Client: A phenylalanine sits on a proline-rich loop at this site on my target, the ligand-binding domain of a bacterial AraC-type transcription regulator.

The target sequence: MKSPTTVINLLADLPADSPEEVVSVLLAVPGLRVERIVSTGQASPPGFYYDQPQAEWVAVLAGSADLRFADETEPQHLVAGDAVLIAAHRRHRVDRTESPTIWLAIHFGPDGELVEAG

My starting antibody Fv: VH: EVQLQQSGAELVKPGASVKLSCTASGFTITSYFIHWVKQRPEQGLEWIGRIKLGRDDLKYDPKFQGKATITADTSSNTAYLQLSSLTSEDTAVYYCARGRGIFYWGQGTTLTVSS VL: DIVLTQSQKFMSTSVGDRVSVTCKASQNIEKYLAWYQQKPGQSPKALIYSASKRMSGVPDRFTGSGSGTDFTLTISNVQSEDLAEYFCQQYYDDSLTFGGGTKLEIK

In silico complex, binder last:
Amino acid sequence: MKSPTTVINLLADLPADSPEEVVSVLLAVPGLRVERIVSTGQASPPGFYYDQPQAEWVAVLAGSADLRFADETEPQHLVAGDAVLIAAHRRHRVDRTESPTIWLAIHFGPDGELVEAG
Amino acid sequence: EVQLQQSGAELVKPGASVKLSCTASGFTITSYFIHWVKQRPEQGLEWIGRIKLGRDDLKYDPKFQGKATITADTSSNTAYLQLSSLTSEDTAVYYCARGRGIFYWGQGTTLTVSS
Amino acid sequence: DIVLTQSQKFMSTSVGDRVSVTCKASQNIEKYLAWYQQKPGQSPKALIYSASKRMSGVPDRFTGSGSGTDFTLTISNVQSEDLAEYFCQQYYDDSLTFGGGTKLEIK
């Protein structure tokens, strides 16, 4: 039996404020995971950095955020329409998010060579 | 519903090793930090360490370096805590928990180390 | 390590009363403090995050206050089901620590 087409609106059905960002897995296959992340003002605690084994391509669909890389002196100021590639193991943190900020995140790998687009 | 289901009580002899499990439902384990916490009545709650996105995003409290090994299996949505060279000091209830600040807890696993 | 001190290990109160549980941090942790309730035989349950924000489903008689180094959990109109141990926990830095706990008895 064939399933009907499912259309989702990534900008709708936003969660209420919560102690942490709300992550919804949109698609997962071997080597690839697509998530919607909704931030409601969360920021990384002082001294905290992510260090991920998979690369992450992330786009801001709504709102704004400050993404800080440990190897840069200034944060990247991201607004709706901005996207950035976070290389595997590149230490980063989120200094600030607007409430709400909606991210589309694509995690991929395994570890290995990344073929740069455009 | 966020739920963390932990494995059942263990009775083990000194010197052995044990592997405790924590299976998530209502969320994907790789999307969040999973922590392990030890509780003894007289010593309170002690943070053991955390894992996210595999082994490279691991941190342990120095007191548990060499004692504890935290792993995760994404295909089973399960985190694990392995404790080695068990002594009576390892007798405790062990919790897994989810969150940047540990906001969601499993039900706990009682480990008893007795000769 | 950031040390959290709950100076009262035991407190006794009556249904309908107001009680305050205190937590003092060894350094400024801003508002990165959570409060937990652990009823006998159960795992901890989060009540408060960011020092003063209630988790979903937590009754409004539980309020958190403070910032920096001094924090308070206040339970107004205490109910019999509030019999529990209450812990503070900091998530200011990358190593998490817990207060020693305060056991609340209901007369």
């Amino acid at each position: 039996m064939k399933s009907p087409t499912t259309v989702i609106n990534l900008l709708a059905d936003l969660p209420a404020d919560s102690p942490e960002e709300v992550v919804s897995v949109l698609l997962a296959v071997p080597g690839l995971r697509v998530e919607r992340i909704v931030s409601t003002g969360q920021a990384s605690p002082p001294g905290f950095y992510y260090d991920q084994p998979q690369a992450e391509w992330v786009a801001v669909l709504a709102g704004s955020a400050d993404l800080r890389f440990a190897d840069e002196t200034e944060p990247q100021h991201l607004v709706a329409g901005d996207a950035v590639l976070i290389a595997a193991h590149r230490r980063h943190r989120v200094d600030r998010t607007e409430s709400p900020t909606i991210w589309l995140a694509i995690h991929f790998g395994p570890d290995g060579e990344l073929v740069e687009a455009g | 519903e966020v739920q963390l289901q932990q494995s059942g009580a263990e009775l083990v002899k000194p010197g052995a090793s044990v592997k405790l499990s924590c299976t998530a439902s209502g969320f994907t384990i790789t999307s969040y930090f999973i922590h392990w916490v030890k509780q003894r009545p007289e010593q309170g709650l002690e943070w053991i360490g955390r894992i996210k996105l595999g082994r490279d995003d691991l941190k342990y409290d120095p007191k548990f370096q060499g004692k504890a090994t935290i792993t995760a299996d994404t295909s089973s949505n399960t985190a694990y805590l392995q404790l080695s060279s068990l002594t009576s000091e390892d007798t405790a209830v062990y919790y897994c928990a989810r969150g940047r600040g540990i906001f969601y807890w499993g039900q706990g696993t009682t480990l008893t180390v007795s000769s | 390590d950031i040390v959290l001190t709950q100076s009262q290990k035991f407190m006794s109160t009556s249904v309908g009363d107001r009680v305050s549980v205190t937590c003092k941090a060894s350094q400024n942790i801003e508002k990165y403090l959570a409060w937990y309730q652990q009823k006998p035989g159960q795992s901890p349950k989060a009540l408060i995050y960011s020092a003063s924000k209630r988790m979903s489903g937590v009754p409004d008689r539980f309020t958190g206050s403070g910032s920096g180094t001094d924090f308070t959990l206040t339970i107004s109109n205490v109910q019999s089901e509030d019999l529990a141990e209450y812990f503070c926990q900091q998530y200011y830095d990358d190593s998490l620590t817990f207060g020693g706990g305060t056991k609340l008895e209901i007369k």

Consultant: All structures and binding outcomes here come from computation, not measurement. H: and L: mark the antibody's heavy and light chains, each numbered sequentially. Unprefixed residues, like that Phe48, are the target's.

Client: Is H:Y32R expected to enhance or reduce affinity?

Consultant: It is expected to reduce it. H:Tyr32, in CDR-H1, rests against Glu20 and Val23 and hydrogen-bonds to the Val23 backbone. Arginine yields no reliable pose, despite the acid nearby.

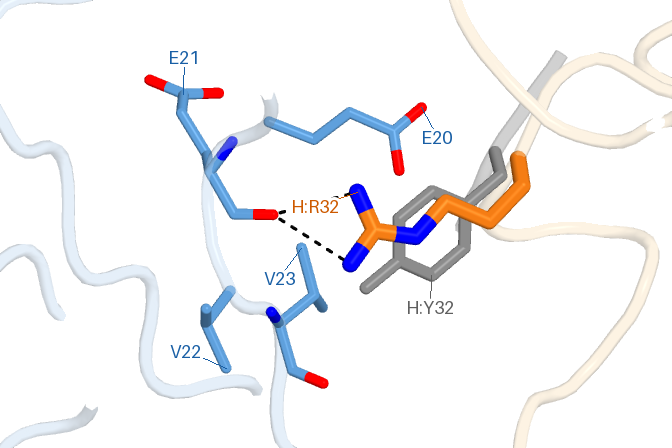
H:Y32R beside Glu20 and Val23, with the old side chain gray, the new one orange and target residues blue. Dashes in these pictures mark polar contacts in a single prediction; a bond that most other predictions lack is treated as absent in the text.

Client: Does H:Y32K compromise binding relative to the running best?

Consultant: Yes, the prediction is weaker, again without a trustworthy pose. A flexible cation seems a poor substitute for tyrosine's ring and hydroxyl.

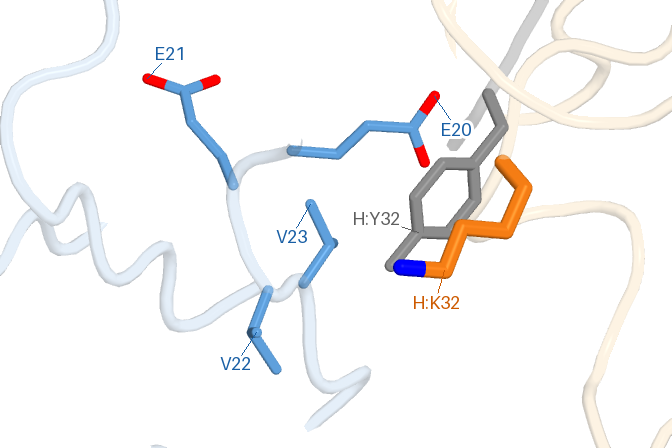
H:Y32K near Glu20 and Val23.

Client: Does H:R55Y/L:Y32W leave binding intact?

Consultant: Yes, and it improves predicted binding, becoming the running best. In CDR-H2, H:Arg55 has no stable contact, whereas tyrosine meets Tyr50, Gln52 and His107. In CDR-L1, tryptophan keeps tyrosine's contacts with Pro45 and Pro46 and adds Ala43 and Ser44. Broader aromatic packing plausibly helps, but neither edit can be credited alone.

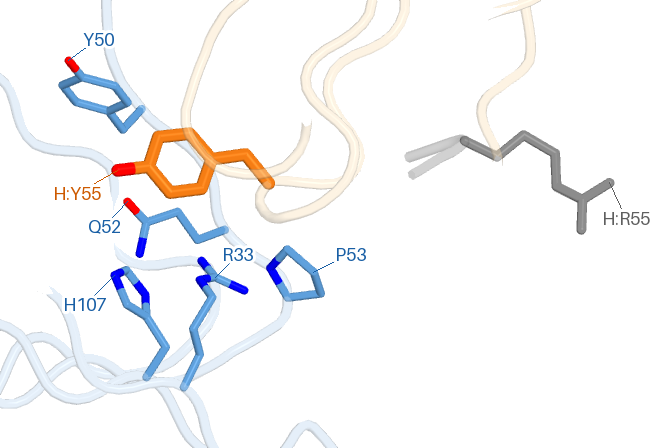
H:R55Y near Tyr50, Gln52 and His107, with the old binder overlaid on the new pose.

Client: Does the H:R100F variant lose or gain affinity?

Consultant: It gains predicted affinity and is carried forward. This CDR-H3 arginine touches Pro45 and hydrogen-bonds to Tyr50. Phenylalanine gives up the bond but lies against both Pro45 and Phe48, suggesting that this patch prefers a nonpolar ring.

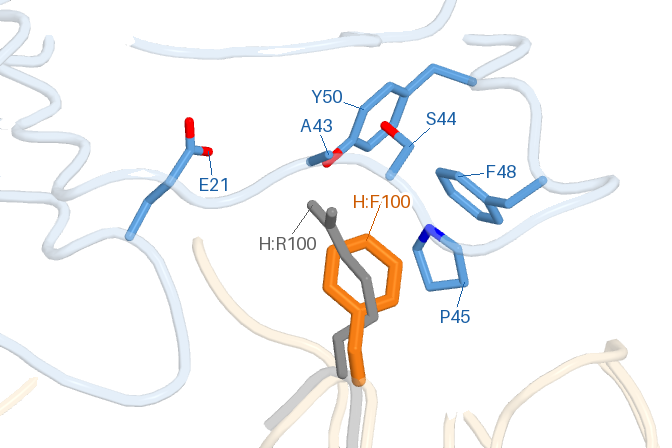
H:R100F among Pro45, Phe48 and Tyr50.

Client: Is H:Y32F/H:Y104I worth pursuing?

Consultant: No, it is predicted to bind far worse, with no dependable pose. Phenylalanine lacks the hydroxyl for bonding to the Val23 backbone, while CDR-H3's H:Tyr104 only grazes Pro19 and Glu20 beforehand. The missing hydroxyl is a suspect, but either edit could be responsible.

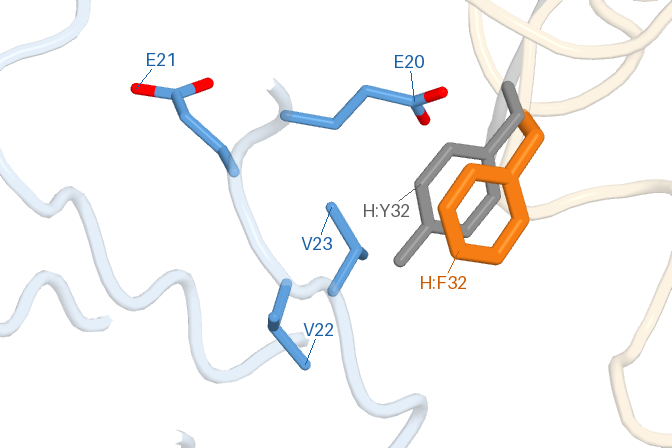
H:Y32F beside Glu20 and Val23.

Client: How does L:Y49T change affinity?

Consultant: It probably leaves it about unchanged in the model, so tyrosine stays. This framework residue loses its packing on Pro19, while heavy-chain hydrogen bonds to Arg33 and Glu35 appear. Either the lost contact matters little or those bonds offset it.

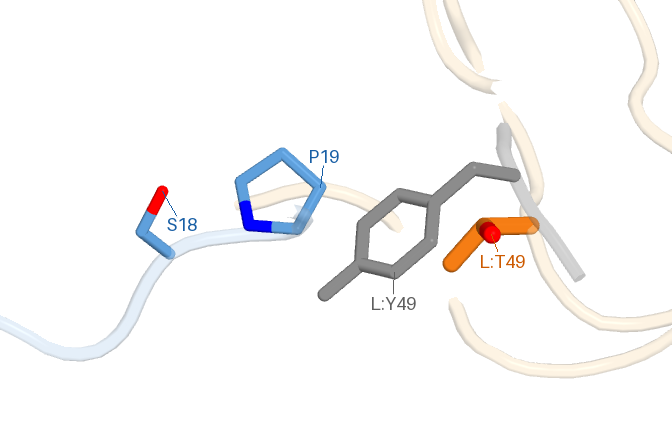
L:Y49T near Ser18 and Pro19.

Client: Should I expect H:S31N to enhance or reduce affinity?

Consultant: Expect a reduction. Both CDR-H1 side chains touch Val23, but only serine hydrogen-bonds to Glu35. Its short hydroxyl apparently fits better than an amide, and new light-chain contacts with Ala43 and Gly47 do not compensate.

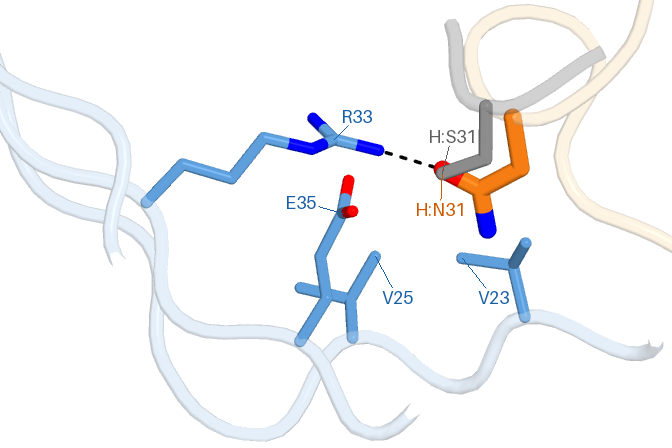
H:S31N near Val23, Arg33 and Glu35.

Client: Does L:Y49W compromise binding?

Consultant: No, it roughly matches the running best in the prediction and is not kept. Tryptophan adds Ser18 to the Pro19 contact. With both smaller and larger side chains tolerated, this position looks permissive.

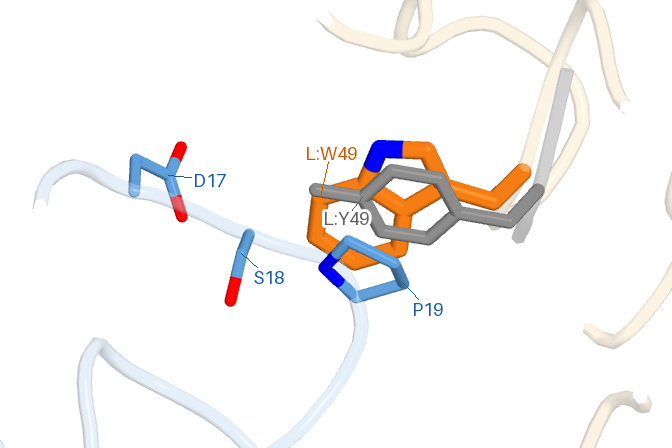
L:Y49W beside Ser18 and Pro19.

Client: Does H:R98K leave binding intact?

Consultant: Yes, predicted binding is essentially untouched, and arginine stays. Lysine preserves this CDR-H3 salt bridge to Glu20, so either cation seems adequate. New contacts elsewhere, with Phe48, Glu20 and Ala43, bring no net benefit.

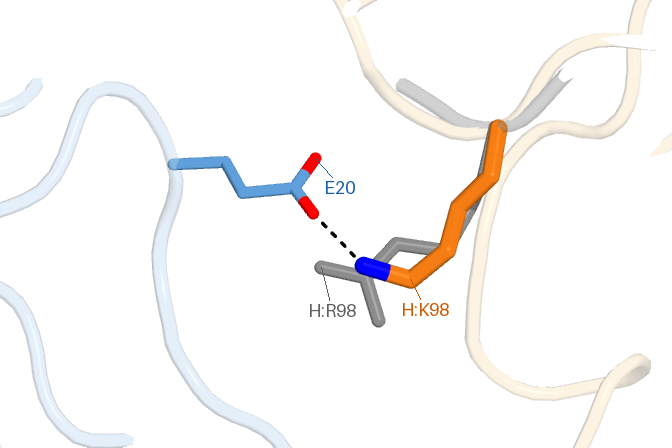
H:R98K beside Glu20.

Client: Does H:D56F lose or gain affinity?

Consultant: It gains a great deal of predicted affinity and becomes the running best. The CDR-H2 aspartate touches Pro53 alone, whereas phenylalanine covers Pro53 and Gln54. A ring likely suits proline's nonpolar face better than a carboxylate does. Hydrogen bonds also appear from H:Thr30 and H:Ser31 to Arg33, and from H:Lys52 to Tyr50.

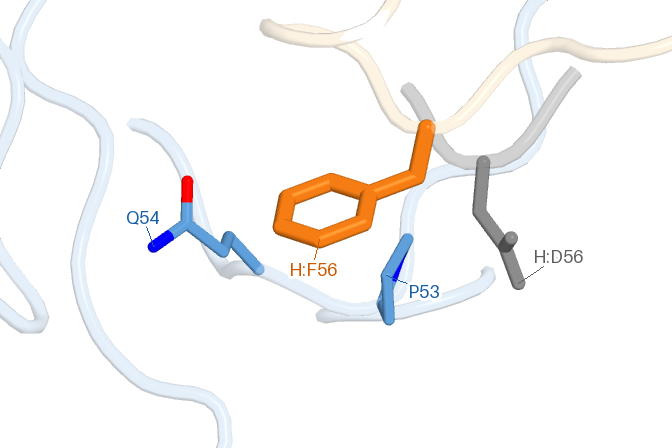
H:D56F against Pro53 and Gln54.

Client: Is H:G99H worth pursuing for binding?

Consultant: No, its computed binding is far worse. H:Gly99 just brushes Glu20, and histidine gives no credible pose. CDR-H3 may need glycine's small size or backbone freedom here.

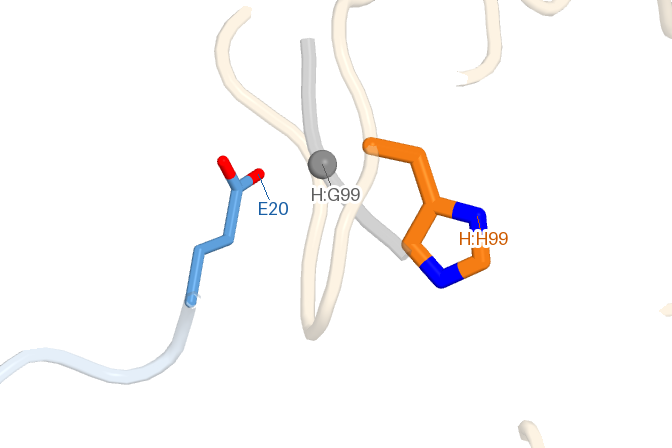
H:G99H near Glu20.

Client: How does L:W32F/L:Y92R change affinity?

Consultant: The model says it probably lowers it sharply. Phenylalanine keeps Pro46 but loses tryptophan's contact with Pro45. In CDR-L3, arginine still touches Pro46, as tyrosine does. Less aromatic surface over the prolines could explain the drop, though the two effects are inseparable.

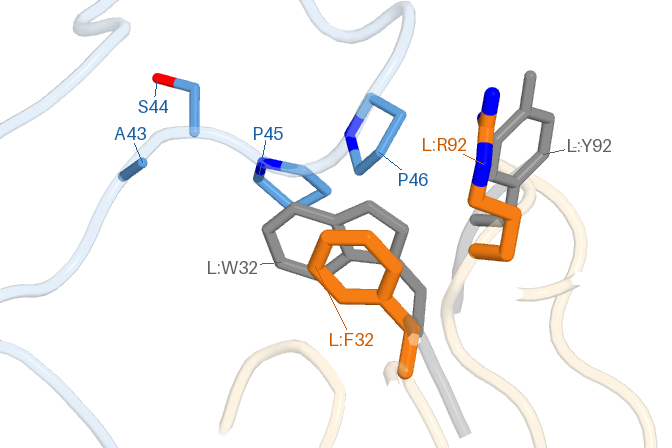
L:W32F/L:Y92R around Pro45 and Pro46.

Client: Is H:Y55W expected to be affinity-enhancing or affinity-reducing?

Consultant: It is expected to be strongly reducing. In the running best, H:Tyr55 hydrogen-bonds to Glu35 and packs against it, Tyr50 and His107. Tryptophan keeps Tyr50 and bonds to Gln52, but abandons Glu35 and His107. Three neighbouring links also vanish: H:Ser31 to Arg33, H:Lys52 to Tyr50 and H:Phe56 to Gln54. The bulkier ring seems to unsettle the whole patch.

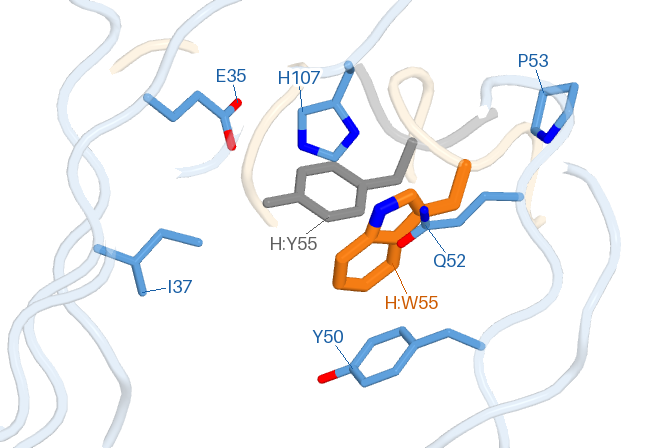
H:Y55W among Glu35, Tyr50, Gln52 and His107.

Client: Does H:I102M compromise binding?

Consultant: No, it is a predicted improvement and is carried forward. Neither side chain at this CDR-H3 position steadily touches the target. Elsewhere, H:Phe33 gains Tyr50, and H:Phe103 picks up Glu20 as H:Tyr32 releases it. The effect may be indirect, and the contacts do not clearly explain it.

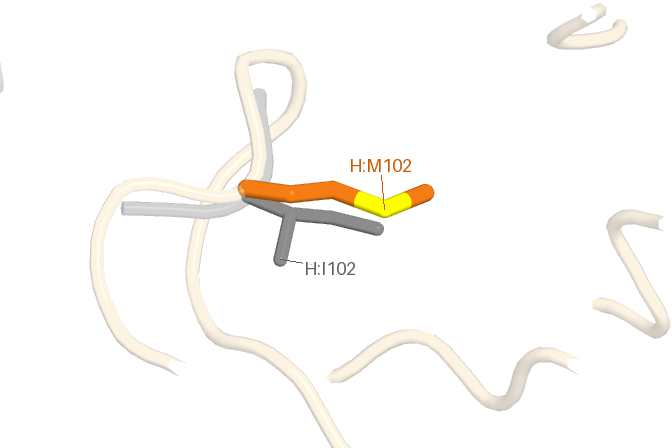
H:I102M, with no target residue close enough to draw.

Client: Does H:T28V/H:F100Y leave binding intact?

Consultant: No, it impairs modelled binding. In CDR-H1, valine touches Val25 just as threonine does. The new tyrosine leaves Pro45 and Phe48 for Glu20, Gln42 and a hydrogen bond to Glu21. H:Phe33 also loses Tyr50, while H:Tyr32 regains Glu20. The hydroxyl may draw the ring off its nonpolar seat, but valine could share the blame.

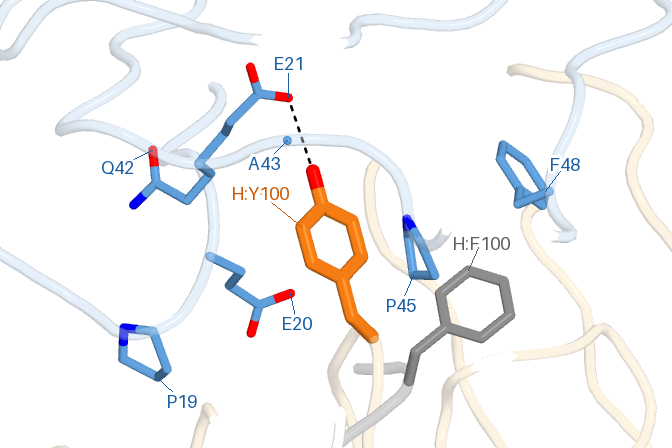
H:F100Y amid Glu20, Glu21, Gln42, Pro45 and Phe48.

Client: Does L:S52T/L:D94E lose or gain affinity?

Consultant: Neither gain nor loss is predicted, so the running best stands. The CDR-L2 position makes no lasting contact as serine or threonine, and either CDR-L3 acid merely skims Gly47 and Phe48. These conservative swaps appear too peripheral to matter.

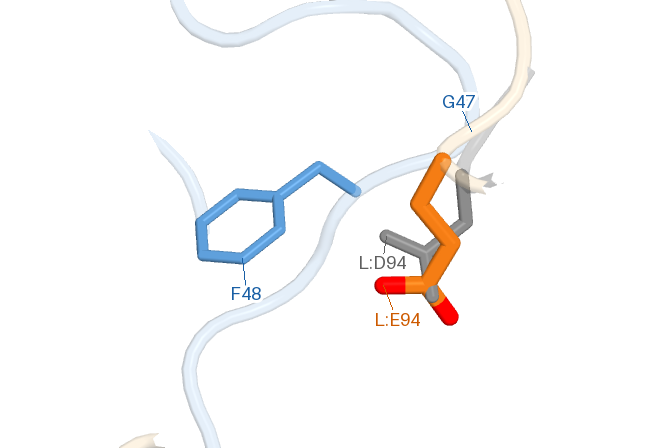
L:D94E near Gly47 and Phe48.

Client: Which design is best overall?

Consultant: The one carrying H:R55Y/H:D56F/H:R100F/H:I102M/L:Y32W. It has a confidently modelled interface and is predicted to bind far better than the start.

Its sequence: VH: EVQLQQSGAELVKPGASVKLSCTASGFTITSYFIHWVKQRPEQGLEWIGRIKLGYFDLKYDPKFQGKATITADTSSNTAYLQLSSLTSEDTAVYYCARGFGMFYWGQGTTLTVSS VL: DIVLTQSQKFMSTSVGDRVSVTCKASQNIEKWLAWYQQKPGQSPKALIYSASKRMSGVPDRFTGSGSGTDFTLTISNVQSEDLAEYFCQQYYDDSLTFGGGTKLEIK

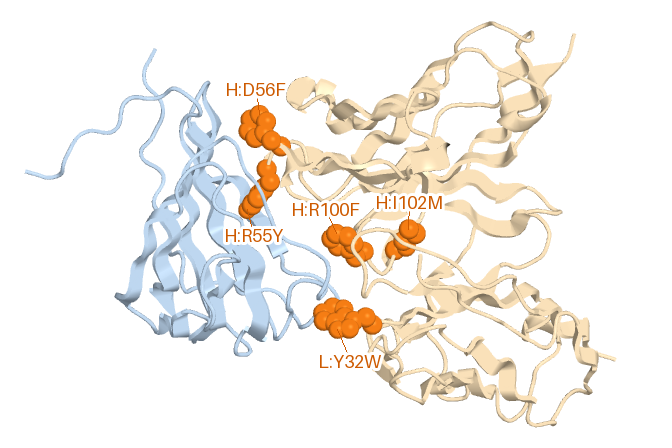
The final complex, with the target pale blue, the binder pale orange and side chains that differ from the start as orange spheres.

Client: What does this target want from a binder?

Consultant: The predictions favor aromatic rings over its nonpolar loop residues: H:Phe56 on Pro53, H:Phe100 on Pro45 and Phe48, and L:Trp32 along Ala43 to Pro46, supported by H:Phe33 and L:Tyr92. They favor well-placed hydroxyls along the strands, with H:Tyr32 bonding to the Val23 backbone and H:Ser31 and H:Tyr55 to Glu35. Either arginine or lysine at H:98 pairs with Glu20, and methionine is preferred to isoleucine at H:102. L:49, L:52 and L:94 tolerate the changes tried.

They disfavor cations at H:32, asparagine at H:31, histidine in place of H:Gly99 and tryptophan at H:55. On the weaker evidence of paired edits, they also argue against removing the hydroxyl at H:32, adding one at H:100, or reducing the aromatic cover at L:32 and L:92.